# Minibinder mutations against a Nostocales ATP-grasp domain-containing protein

An arginine projects from a helix beside an exposed strand edge, offering a binder both a positive charge and a long stem to pack against. It marks the binding site on the target, an ATP-grasp domain-containing protein from Nostocales, of which this sequence may be a single domain.

Target: MNPILLSHWLPICDRAQLAYIPATIGPKVKIDEIYRFLEGLGDTPTLDRAYLWLRQHYQPRHTIWRWDCCSTETLKSTMAQSYPRTLPTLEFEFDEPRFIAVLEQLERSQETSVCVLLRPWVKAKLEANYPVEFRAFAFGEGIAVSSYYARRPLPAAYRETALQVRRLTEQLAAHTPIPSFSADFLLAEDGNLLFLEGGLGFTRGGLVNPCCFHGEPKPGAIALSFESYGLQS

Starting minibinder: MIVIVKYDDFSVTLFYDGGGLLVLSLRGFDIIIFNDEDDEDLVIIIIIDPNGNEYVLDNLDVDDDEVTIDLSEDGVEIEVD

Folding the sequences together gives this model.
């Protein structure tokens, strides 16, 4: 499996009996057509087909779209501050440096295409106008769960929620073929914890951050590092 | 604040600078780190062992204290610097 592809996680969530935000899998887009588009070149039929599909199926205020491999920075900023808007032109979505970095990761993984996805918009529980989200890291020997909210202490009621995220991540780890990964969870307005997306884990000595808003590390960020004394070095 | 959690020949270093919630689960232990709700400069750490016993550290300074938690099947040893 490829841990940066959301579509690869959804069957695992089914086997693990985790609640997740569902996704409708759209057309595959050839990665070289994304690069051609960025260079101002034509002949992008799979990208054009994906855009037409999004226009046909996108429901303003009720759906959100993403790439299988990531949400774009523009969509992340919109989600953090407002309801989903009308579908923008795809041109906005490709000028994000993080999207290009993720495409390069896909190519290193031997992927030549990526799907677009549609998901229902899920209203998050908010604290200080920020969605309550958790990022979990499974690292073989254990699990770390972190969250961050607007430079405020998390209310005590969320301790049990974070422990539940830990339990859900254990369930996920028991059904994944990879020992090291990240998993993000959204606390929905109705109180349900929903798997949001998976991702890469980290290596020994690596530093990880909790969820960030607007791409900057926030005060209260949690950094994890690992040391192994004689077992794996 | 630096929290070092050890189990046998593993160690995990956590850097907690406040404003959030962290859980580390390792070998049946849960370590929960968060701010005091009344004082954002103070940190509370709760350690839950595999039997459900709780160890509570409070009044930790988010900027100055370093905590070492040594976990084993025999129990929990804690050092605050």
């Amino acid at each position: 499996m490829n841990p940066i592809l959301l579509s690869h996680w959804l069957p695992i969530c089914d086997r693990a009996q985790l609640a997740y935000i569902p996704a409708t899998i759209g057309p595959k887009v050839k990665i070289d057509e994304i690069y051609r588009f960025l260079e101002g070149l034509g002949d992008t039929p799979t990208l054009d087909r994906a855009y037409l599909w999004l226009r046909q199926h996108y429901q303003p205020r009720h759906t959100i779209w993403r790439w299988d491999c990531c949400s774009t920075e523009t969509l992340k900023s919109t989600m953090a501050q407002s309801y989903p808007r009308t579908l923008p032109t795809l041109e906005f979505e490709f000028d994000e440096p993080r999207f290009i970095a993720v495409l390069e990761q896909l190519e290193r993984s031997q992927e030549t295409s990526v799907c677009v996805l549609l998901r229902p918009w899920v209203k998050a529980k908010l604290e200080a106008n920020y969605p309550v989200e958790f990022r979990a890291f499974a690292f073989g020997e254990g699990i770390a769960v972190s969250s961050y909210y607007a430079r405020r202490p998390l209310p005590a009621a969320y301790r049990e929620t974070a422990l539940q995220v830990r339990r859900l991540t254990e369930q996920l780890a028991a059904h994944t073929p990879i020992p090291s990964f990240s998993a993000d969870f959204l606390l929905a307005e109705d109180g349900n914890l929903l798997f949001l997306e998976g991702g890469l884990g980290f290596t020994r000595g690596g530093l990880v951050n909790p969820c960030c808003f607007h791409g900057e590390p926030k005060p209260g960020a949690i950094a994890l590092s690992f040391e192994s004394y004689g077992l794996q070095s | 604040m630096i929290v070092i959690v050890k189990y046998d020949d593993f160690s995990v270093t956590l850097f907690y600078d406040g404003g959030g919630l962290l859980v580390l689960s390792l070998r049946g232990f849960d370590i929960i780190i968060f701010n005091d709700e009344d004082d954002e400069d103070l940190v509370i750490i709760i350690i839950i062992d595999p039997n459900g016993n709780e160890y509570v550290l409070d009044n930790l300074d988010v900027d100055d204290d370093e905590v070492t938690i040594d976990l084993s099947e025999d129990g929990v040893e804690i050092e605050v610097d």

All structures are computed rather than measured, as is every verdict on whether a mutation strengthens, weakens or preserves binding.

The binder has 81 residues, so all higher numbers belong to the target. Binder strand 3 pairs with target Ile143, Val145 and Ser147, strand 2 pairs with Ala223 and Ser225, and strand 4 lies against the helix bearing that arginine, Arg166. Each variant is made from and compared with the current lead, initially the starting design.

## 1. p.Leu24Trp + p.Glu37Gln

The predicted outcome of p.Leu24Trp + p.Glu37Gln is a large loss of binding. On strand 3, Leu24 rests against target Phe139 and Ala144; tryptophan keeps both and reaches Phe226. Loop residue 37 only grazes the target in either form. The bulky indole may fit poorly despite its extra contact, but neither mutation is isolated. Both are dropped.

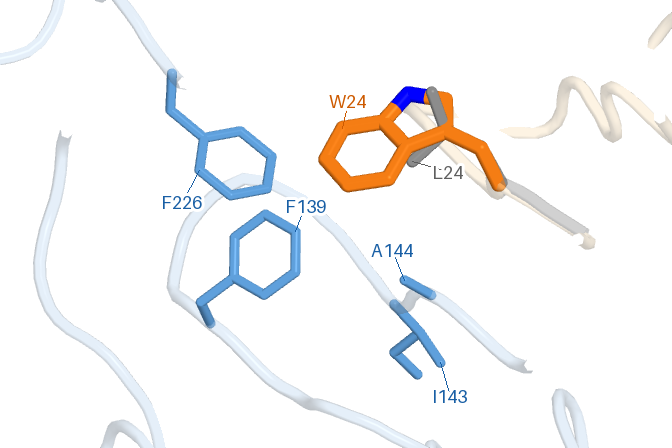
Binder p.Leu24Trp near Phe139, Ala144 and Phe226, with the old side chain gray, the new one orange and target residues blue. In every panel, a dashed line is a polar contact in that particular model; only those that persist from model to model count as bonds in the text.

## 2. p.Glu40Asp

Think of p.Glu40Asp as neutral for predicted binding. Glu40, in a binder loop, leans on target Pro153, whereas aspartate, one methylene shorter, finds no lasting partner. That contact appears to contribute little, and the current lead keeps glutamate.

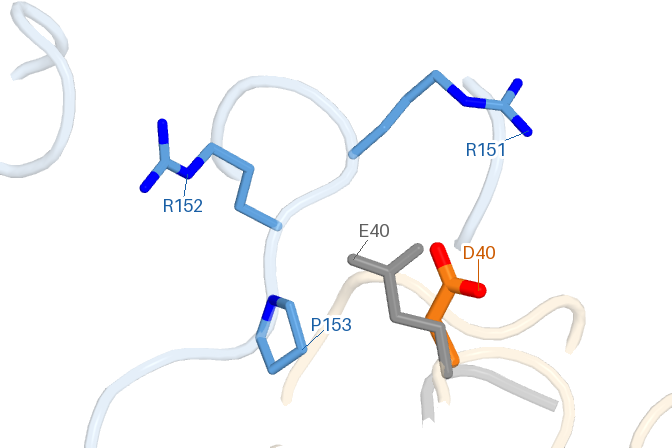
Binder p.Glu40Asp with target Arg151, Arg152 and Pro153.

## 3. p.Asp17Glu + p.Phe34Tyr

By the model's reckoning, p.Asp17Glu + p.Phe34Tyr binds about as well as the current lead. Loop residue Asp17 touches target Gly220 and hydrogen-bonds to the Ala221 backbone; glutamate does neither. On strand 4, Phe34 lies against target Arg159, which tyrosine merely brushes. These contacts seem dispensable, and neither mutation is kept.

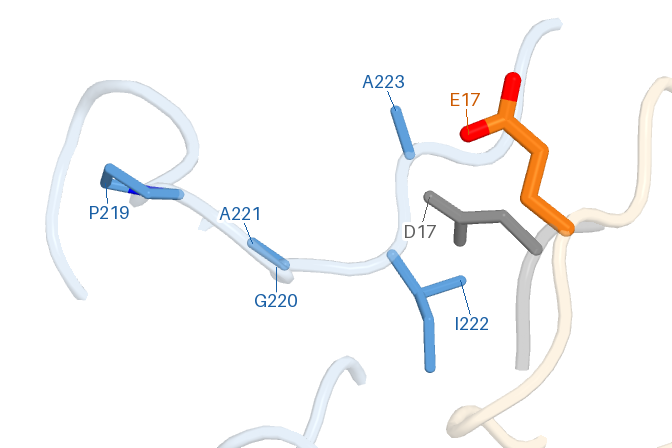
Binder p.Asp17Glu with target Gly220, Ala221 and Ile222.

## 4. p.Leu24Ile

The p.Leu24Ile variant is expected to show weaker binding than the current lead. Isoleucine retains target Ala144 but loses Phe139. Because the two side chains match in size and are both hydrophobic, shape is the likely cause: leucine branches farther from the backbone, which may help it meet the aromatic ring. Leu24 stays.

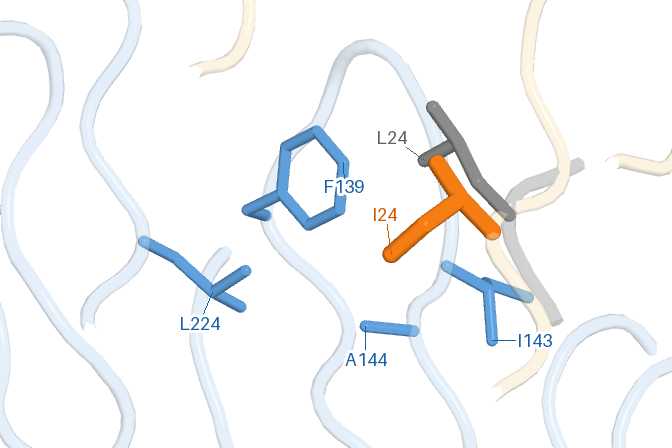
Binder p.Leu24Ile with target Phe139, Ile143, Ala144 and Leu224.

## 5. p.Ser25Tyr

The p.Ser25Tyr variant is predicted to bind more strongly. On strand 3, Ser25 makes a backbone hydrogen bond to target Ile143 and touches Arg166. Tyrosine preserves both and extends along the helix to Glu170, packing against it and forming a hydrogen bond.

The added reach plausibly outweighs two losses elsewhere: the salt bridge from binder Arg27 to target Glu141, and the contact of binder Ile32 with Arg159. This variant becomes the current lead.

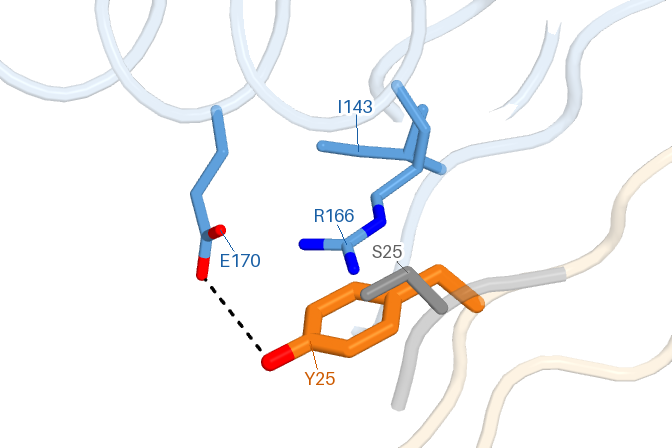
Binder p.Ser25Tyr with target Ile143, Arg166 and Glu170.

## 6. p.Tyr25Ile + p.Glu37Gln

For p.Tyr25Ile + p.Glu37Gln, predicted affinity is sharply down. Ile25 holds target Ile143 and Arg166 but gives up Glu170, while Gln37 settles against Pro153. Some contacts form elsewhere, but binder Val23 leaves target Ala162, and Asp30 and Ile32 leave Leu163. Poorer coverage of the helix could explain the loss, although Gln37, also present in variant 1, may share the blame. Neither mutation is kept.

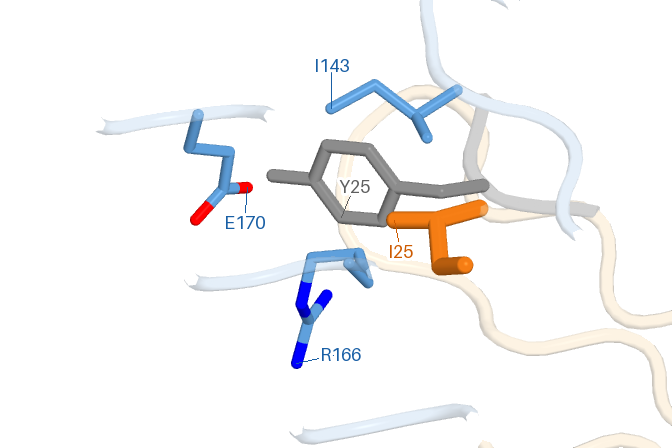
Binder p.Tyr25Ile with target Ile143, Arg166 and Glu170.

## 7. p.Ile46Val

The computed outcome of p.Ile46Val is no real change in binding. This strand 5 position only skims target Arg159 with either side chain, so removing a carbon apparently costs little. Nearby, binder Ile32 takes over from Phe34 against that arginine. Ile46 stays.

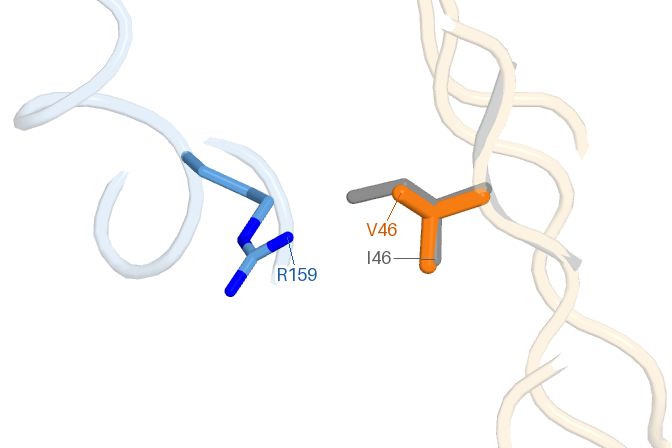
Binder p.Ile46Val with target Arg159.

## 8. p.Phe10Tyr + p.Phe15Leu

Think of p.Phe10Tyr + p.Phe15Leu as a neutral pair for modelled binding. Both sit on strand 2. Tyrosine loosens the contact of position 10 with target Glu141, while leucine turns the glancing contacts of position 15 into packing and a backbone hydrogen bond with Ala223. The effects may cancel or may both be small, and the pair is set aside.

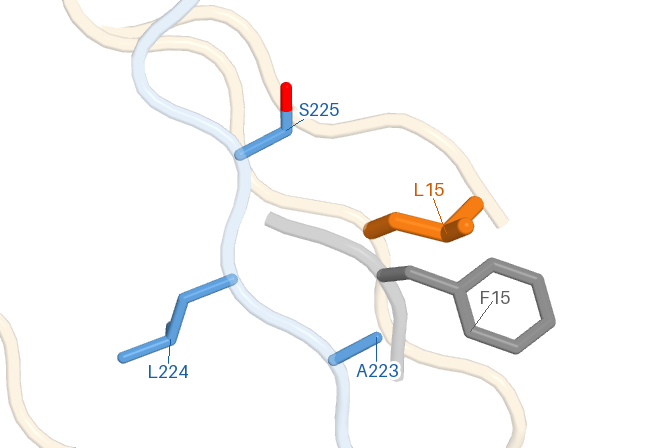
Binder p.Phe15Leu with target Ala223, Leu224 and Ser225.

## 9. p.Ser11Arg + p.Glu40Pro

By the model's reckoning, p.Ser11Arg + p.Glu40Pro roughly matches the current lead. Ser11 on strand 2 has no stable partner, whereas arginine forms a salt bridge with target Glu227. Loop position 40 is disengaged before and after. The new charge pair may do little more than repay the cost of displacing water. Neither mutation is carried forward.

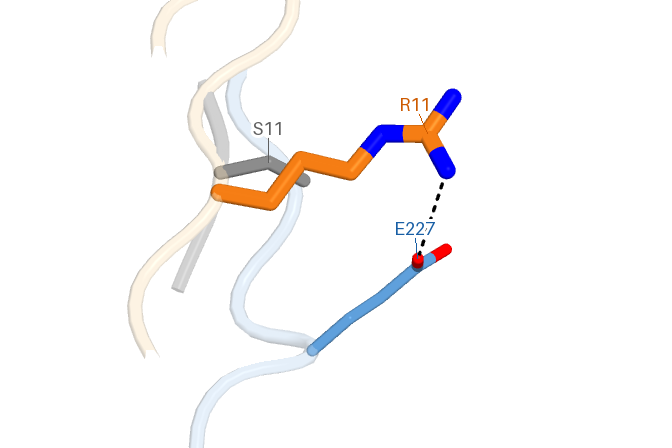
Binder p.Ser11Arg with target Glu227.

## 10. p.Thr13Gln + p.Phe15Trp

The p.Thr13Gln + p.Phe15Trp variant is expected to bind on par with the current lead, in which both strand 2 positions make little contact. Gln13 gains a backbone hydrogen bond to target Ser225, and the broad Trp15 ring covers Leu207, Ala223 and Ser225. The contacts do not explain why this brings no benefit. Both mutations are left behind.

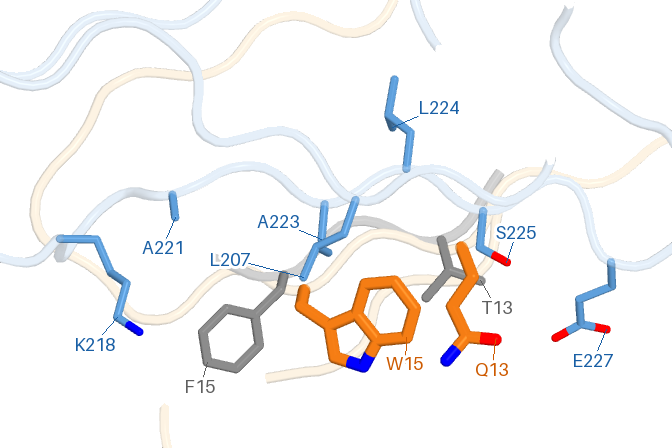
Binder p.Thr13Gln + p.Phe15Trp with target Leu207, Ala223 and Ser225.

## 11. p.Asp30Glu

The p.Asp30Glu variant is predicted to bind less strongly. On strand 4, either acid touches target Leu163 and forms a salt bridge with Arg166. However, binder Tyr25 loses both its packing and its hydrogen bond with Glu170. Since positions 25 and 30 share Arg166, the longer acid may disturb the tyrosine. Asp30 stays.

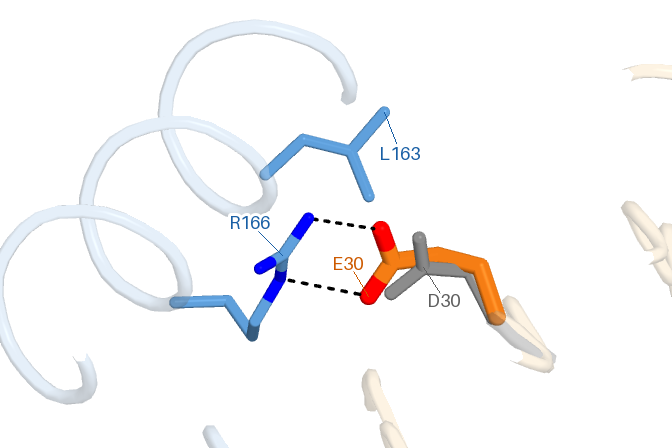
Binder p.Asp30Glu with target Leu163 and Arg166.

## 12. p.Asp17Glu + p.Tyr25Pro

For p.Asp17Glu + p.Tyr25Pro, computed affinity falls steeply. The binder cannot be placed reliably, so its new contacts are unknown. In the current lead, Asp17 has no lasting partner, while Tyr25 engages target Ile143, Arg166 and Glu170. Proline lacks a backbone amide hydrogen and suits strands poorly, making it the likelier culprit, though it is not tested alone. The pair is dropped.

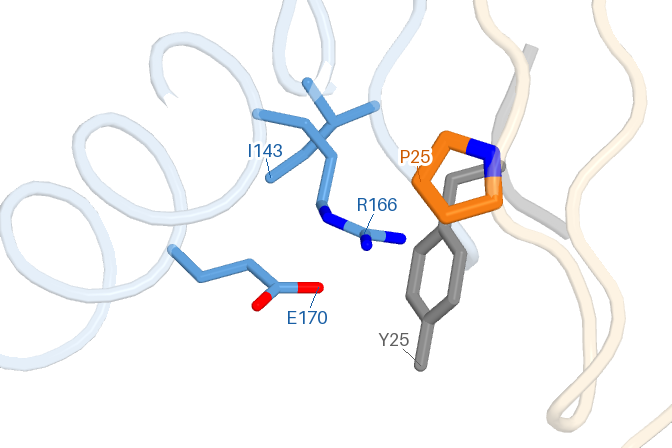
Binder p.Tyr25Pro with target Ile143, Arg166 and Glu170.

## 13. p.Glu37Tyr

The predicted outcome of p.Glu37Tyr is essentially unchanged binding. The loop residue trades a faint contact with target Ala156 for an equally faint one with Arg152. Neither the acid nor the ring seems engaged enough to matter, and Glu37 stays.

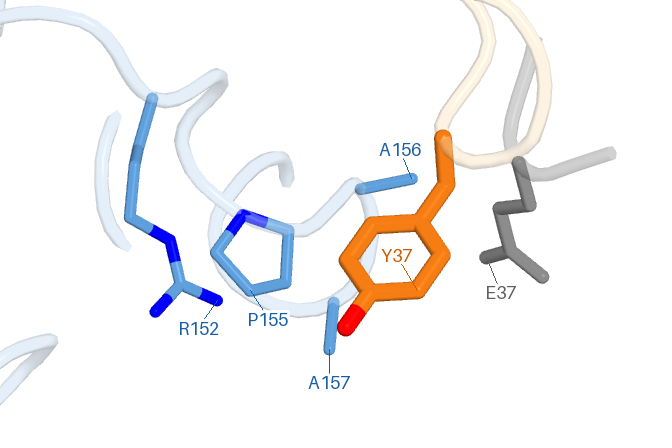
Binder p.Glu37Tyr with target Arg152, Pro155 and Ala156.

## 14. p.Phe10Leu + p.Leu24Asn

Think of p.Phe10Leu + p.Leu24Asn as a downgrade to predicted binding. Leu10 keeps target Glu141 and adds Phe226, but Asn24 only grazes Phe139, where leucine was packed. A polar amide is probably a poor match for this hydrophobic patch, consistent with the sensitivity seen in variant 4, though Leu10 may contribute. Neither is kept.

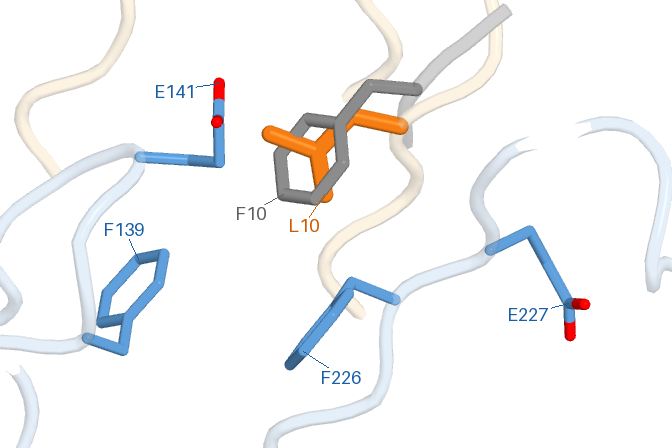
Binder p.Phe10Leu with target Phe139, Glu141 and Phe226.

## 15. p.Phe10Leu + p.Leu24Arg

By the model's reckoning, p.Phe10Leu + p.Leu24Arg is a weaker binder than the current lead. Leu10 touches target Glu141 and Tyr229, and Arg24 lies against Phe139 and Ala144. The binder shifts, and target Arg159 exchanges binder Leu21 and Phe34 for Ile32, Ile46 and a salt bridge with Glu54. Arginine's stem may imitate leucine while its charge proves hard to accommodate, but its effect is not isolated. The pair is dropped.

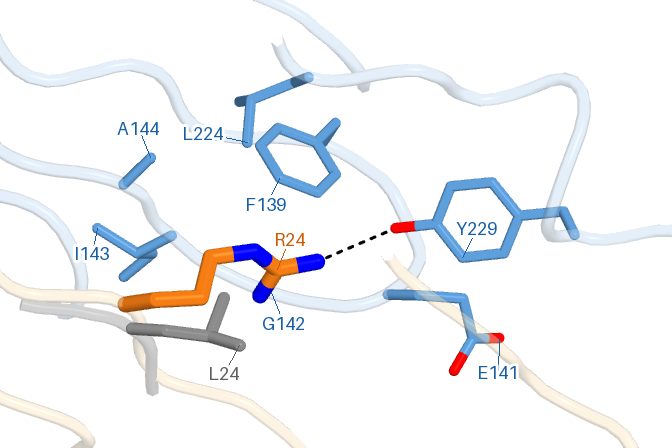
Binder p.Leu24Arg with target Phe139, Ala144 and Leu224.

## 16. p.Val23Thr + p.Leu26Met

The p.Val23Thr + p.Leu26Met variant is expected to show binding on par with the current lead. On strand 3, the more polar Thr23 keeps the backbone bond to target Val145 but loses valine's packing against Ala162, Leu163 and Arg166. Met26 loosens the contact with Glu141. Binder Tyr25 also loses its hydrogen bond to Glu170, suggesting that this bond is not essential. Neither mutation is adopted.

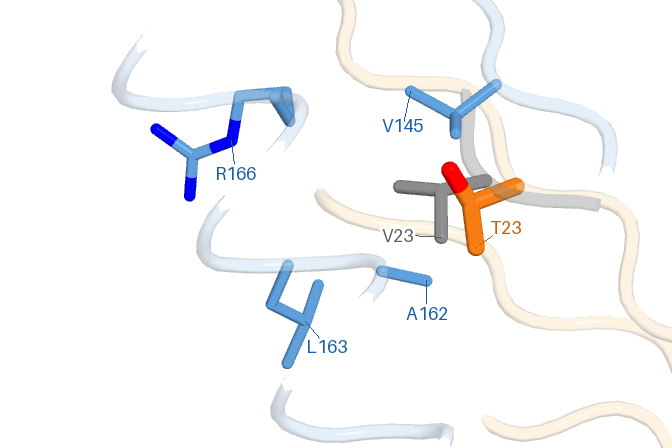
Binder p.Val23Thr with target Val145, Ala162, Leu163 and Arg166.

## 17. p.Gly19Val

The p.Gly19Val variant is predicted to bind about as strongly as the current lead. Loop residue Gly19 hardly meets target Arg152 and Pro153, whereas valine nestles against Ala150, Arg151 and Pro219. Strain from replacing a flexible glycine might offset the added packing. Gly19 stays.

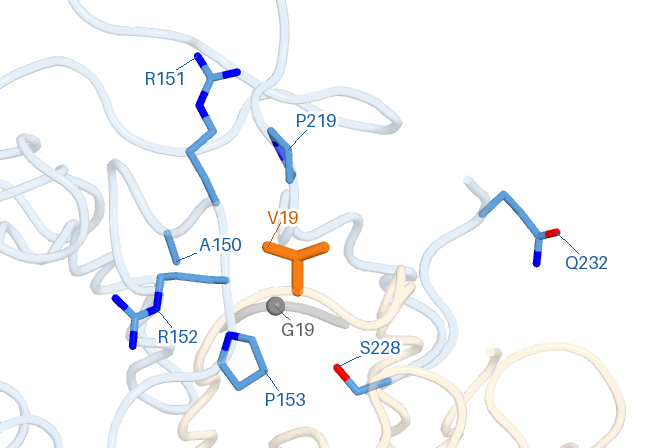
Binder p.Gly19Val with target Ala150, Arg151 and Pro219.

## 18. p.Phe10Ile + p.Gly20Pro

For p.Phe10Ile + p.Gly20Pro, predicted affinity is up. Ile10 meets target Glu141 as phenylalanine does. Gly20 only brushes Ser147, while proline rests against target Gly220; binder Ile46 also closes on Arg159. Proline may stiffen the loop leading into strand 3, but the gain cannot be assigned to either mutation alone. Both are carried forward.

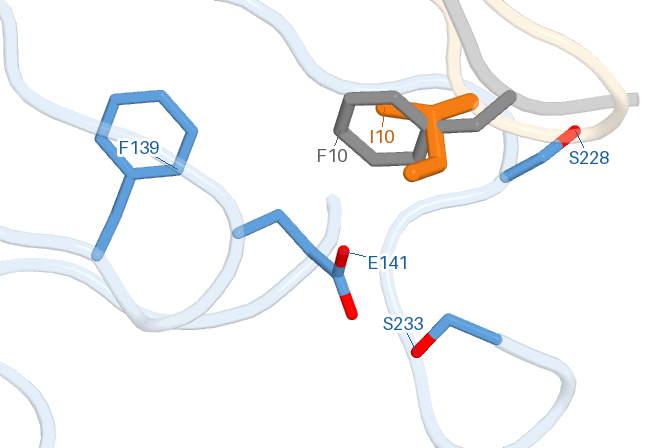
Binder p.Phe10Ile with target Phe139, Glu141 and Ser228.

## What the target wants from a binder

The best design overall is p.Phe10Ile + p.Gly20Pro + p.Ser25Tyr. It is predicted to bind better than the start, with a confidently modelled interface.

Final minibinder: MIVIVKYDDISVTLFYDGGPLLVLYLRGFDIIIFNDEDDEDLVIIIIIDPNGNEYVLDNLDVDDDEVTIDLSEDGVEIEVD

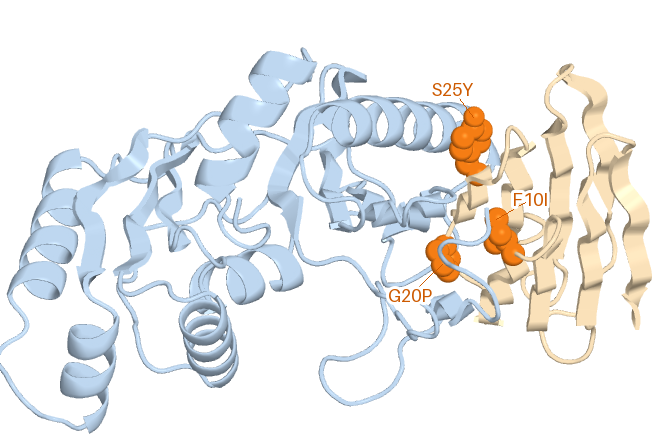
The final complex, with the target pale blue, the binder pale orange and the side chains of p.Phe10Ile + p.Gly20Pro + p.Ser25Tyr as orange spheres.

The predictions favor an intact strand 3, with binder Leu21, Val23 and Tyr25 paired through their backbones to target Ser147, Val145 and Ile143. They favor leucine at 24 against Phe139, and tyrosine at 25 across Arg166 and Glu170. The tyrosine's packing seems to matter more than its hydrogen bond to Glu170, which the final design lacks. At 30, aspartate is preferred to glutamate as the partner for Arg166. Ile10 and Pro20 are favored as a pair.

The predictions argue against isoleucine at 24 and, on the weaker evidence of paired mutations, against bulky, polar or charged residues there and isoleucine or proline at 25. Extra contacts from binder positions 11, 13, 15 and 19 bring no predicted gain, so the fit around target Phe139 and Arg166 comes first.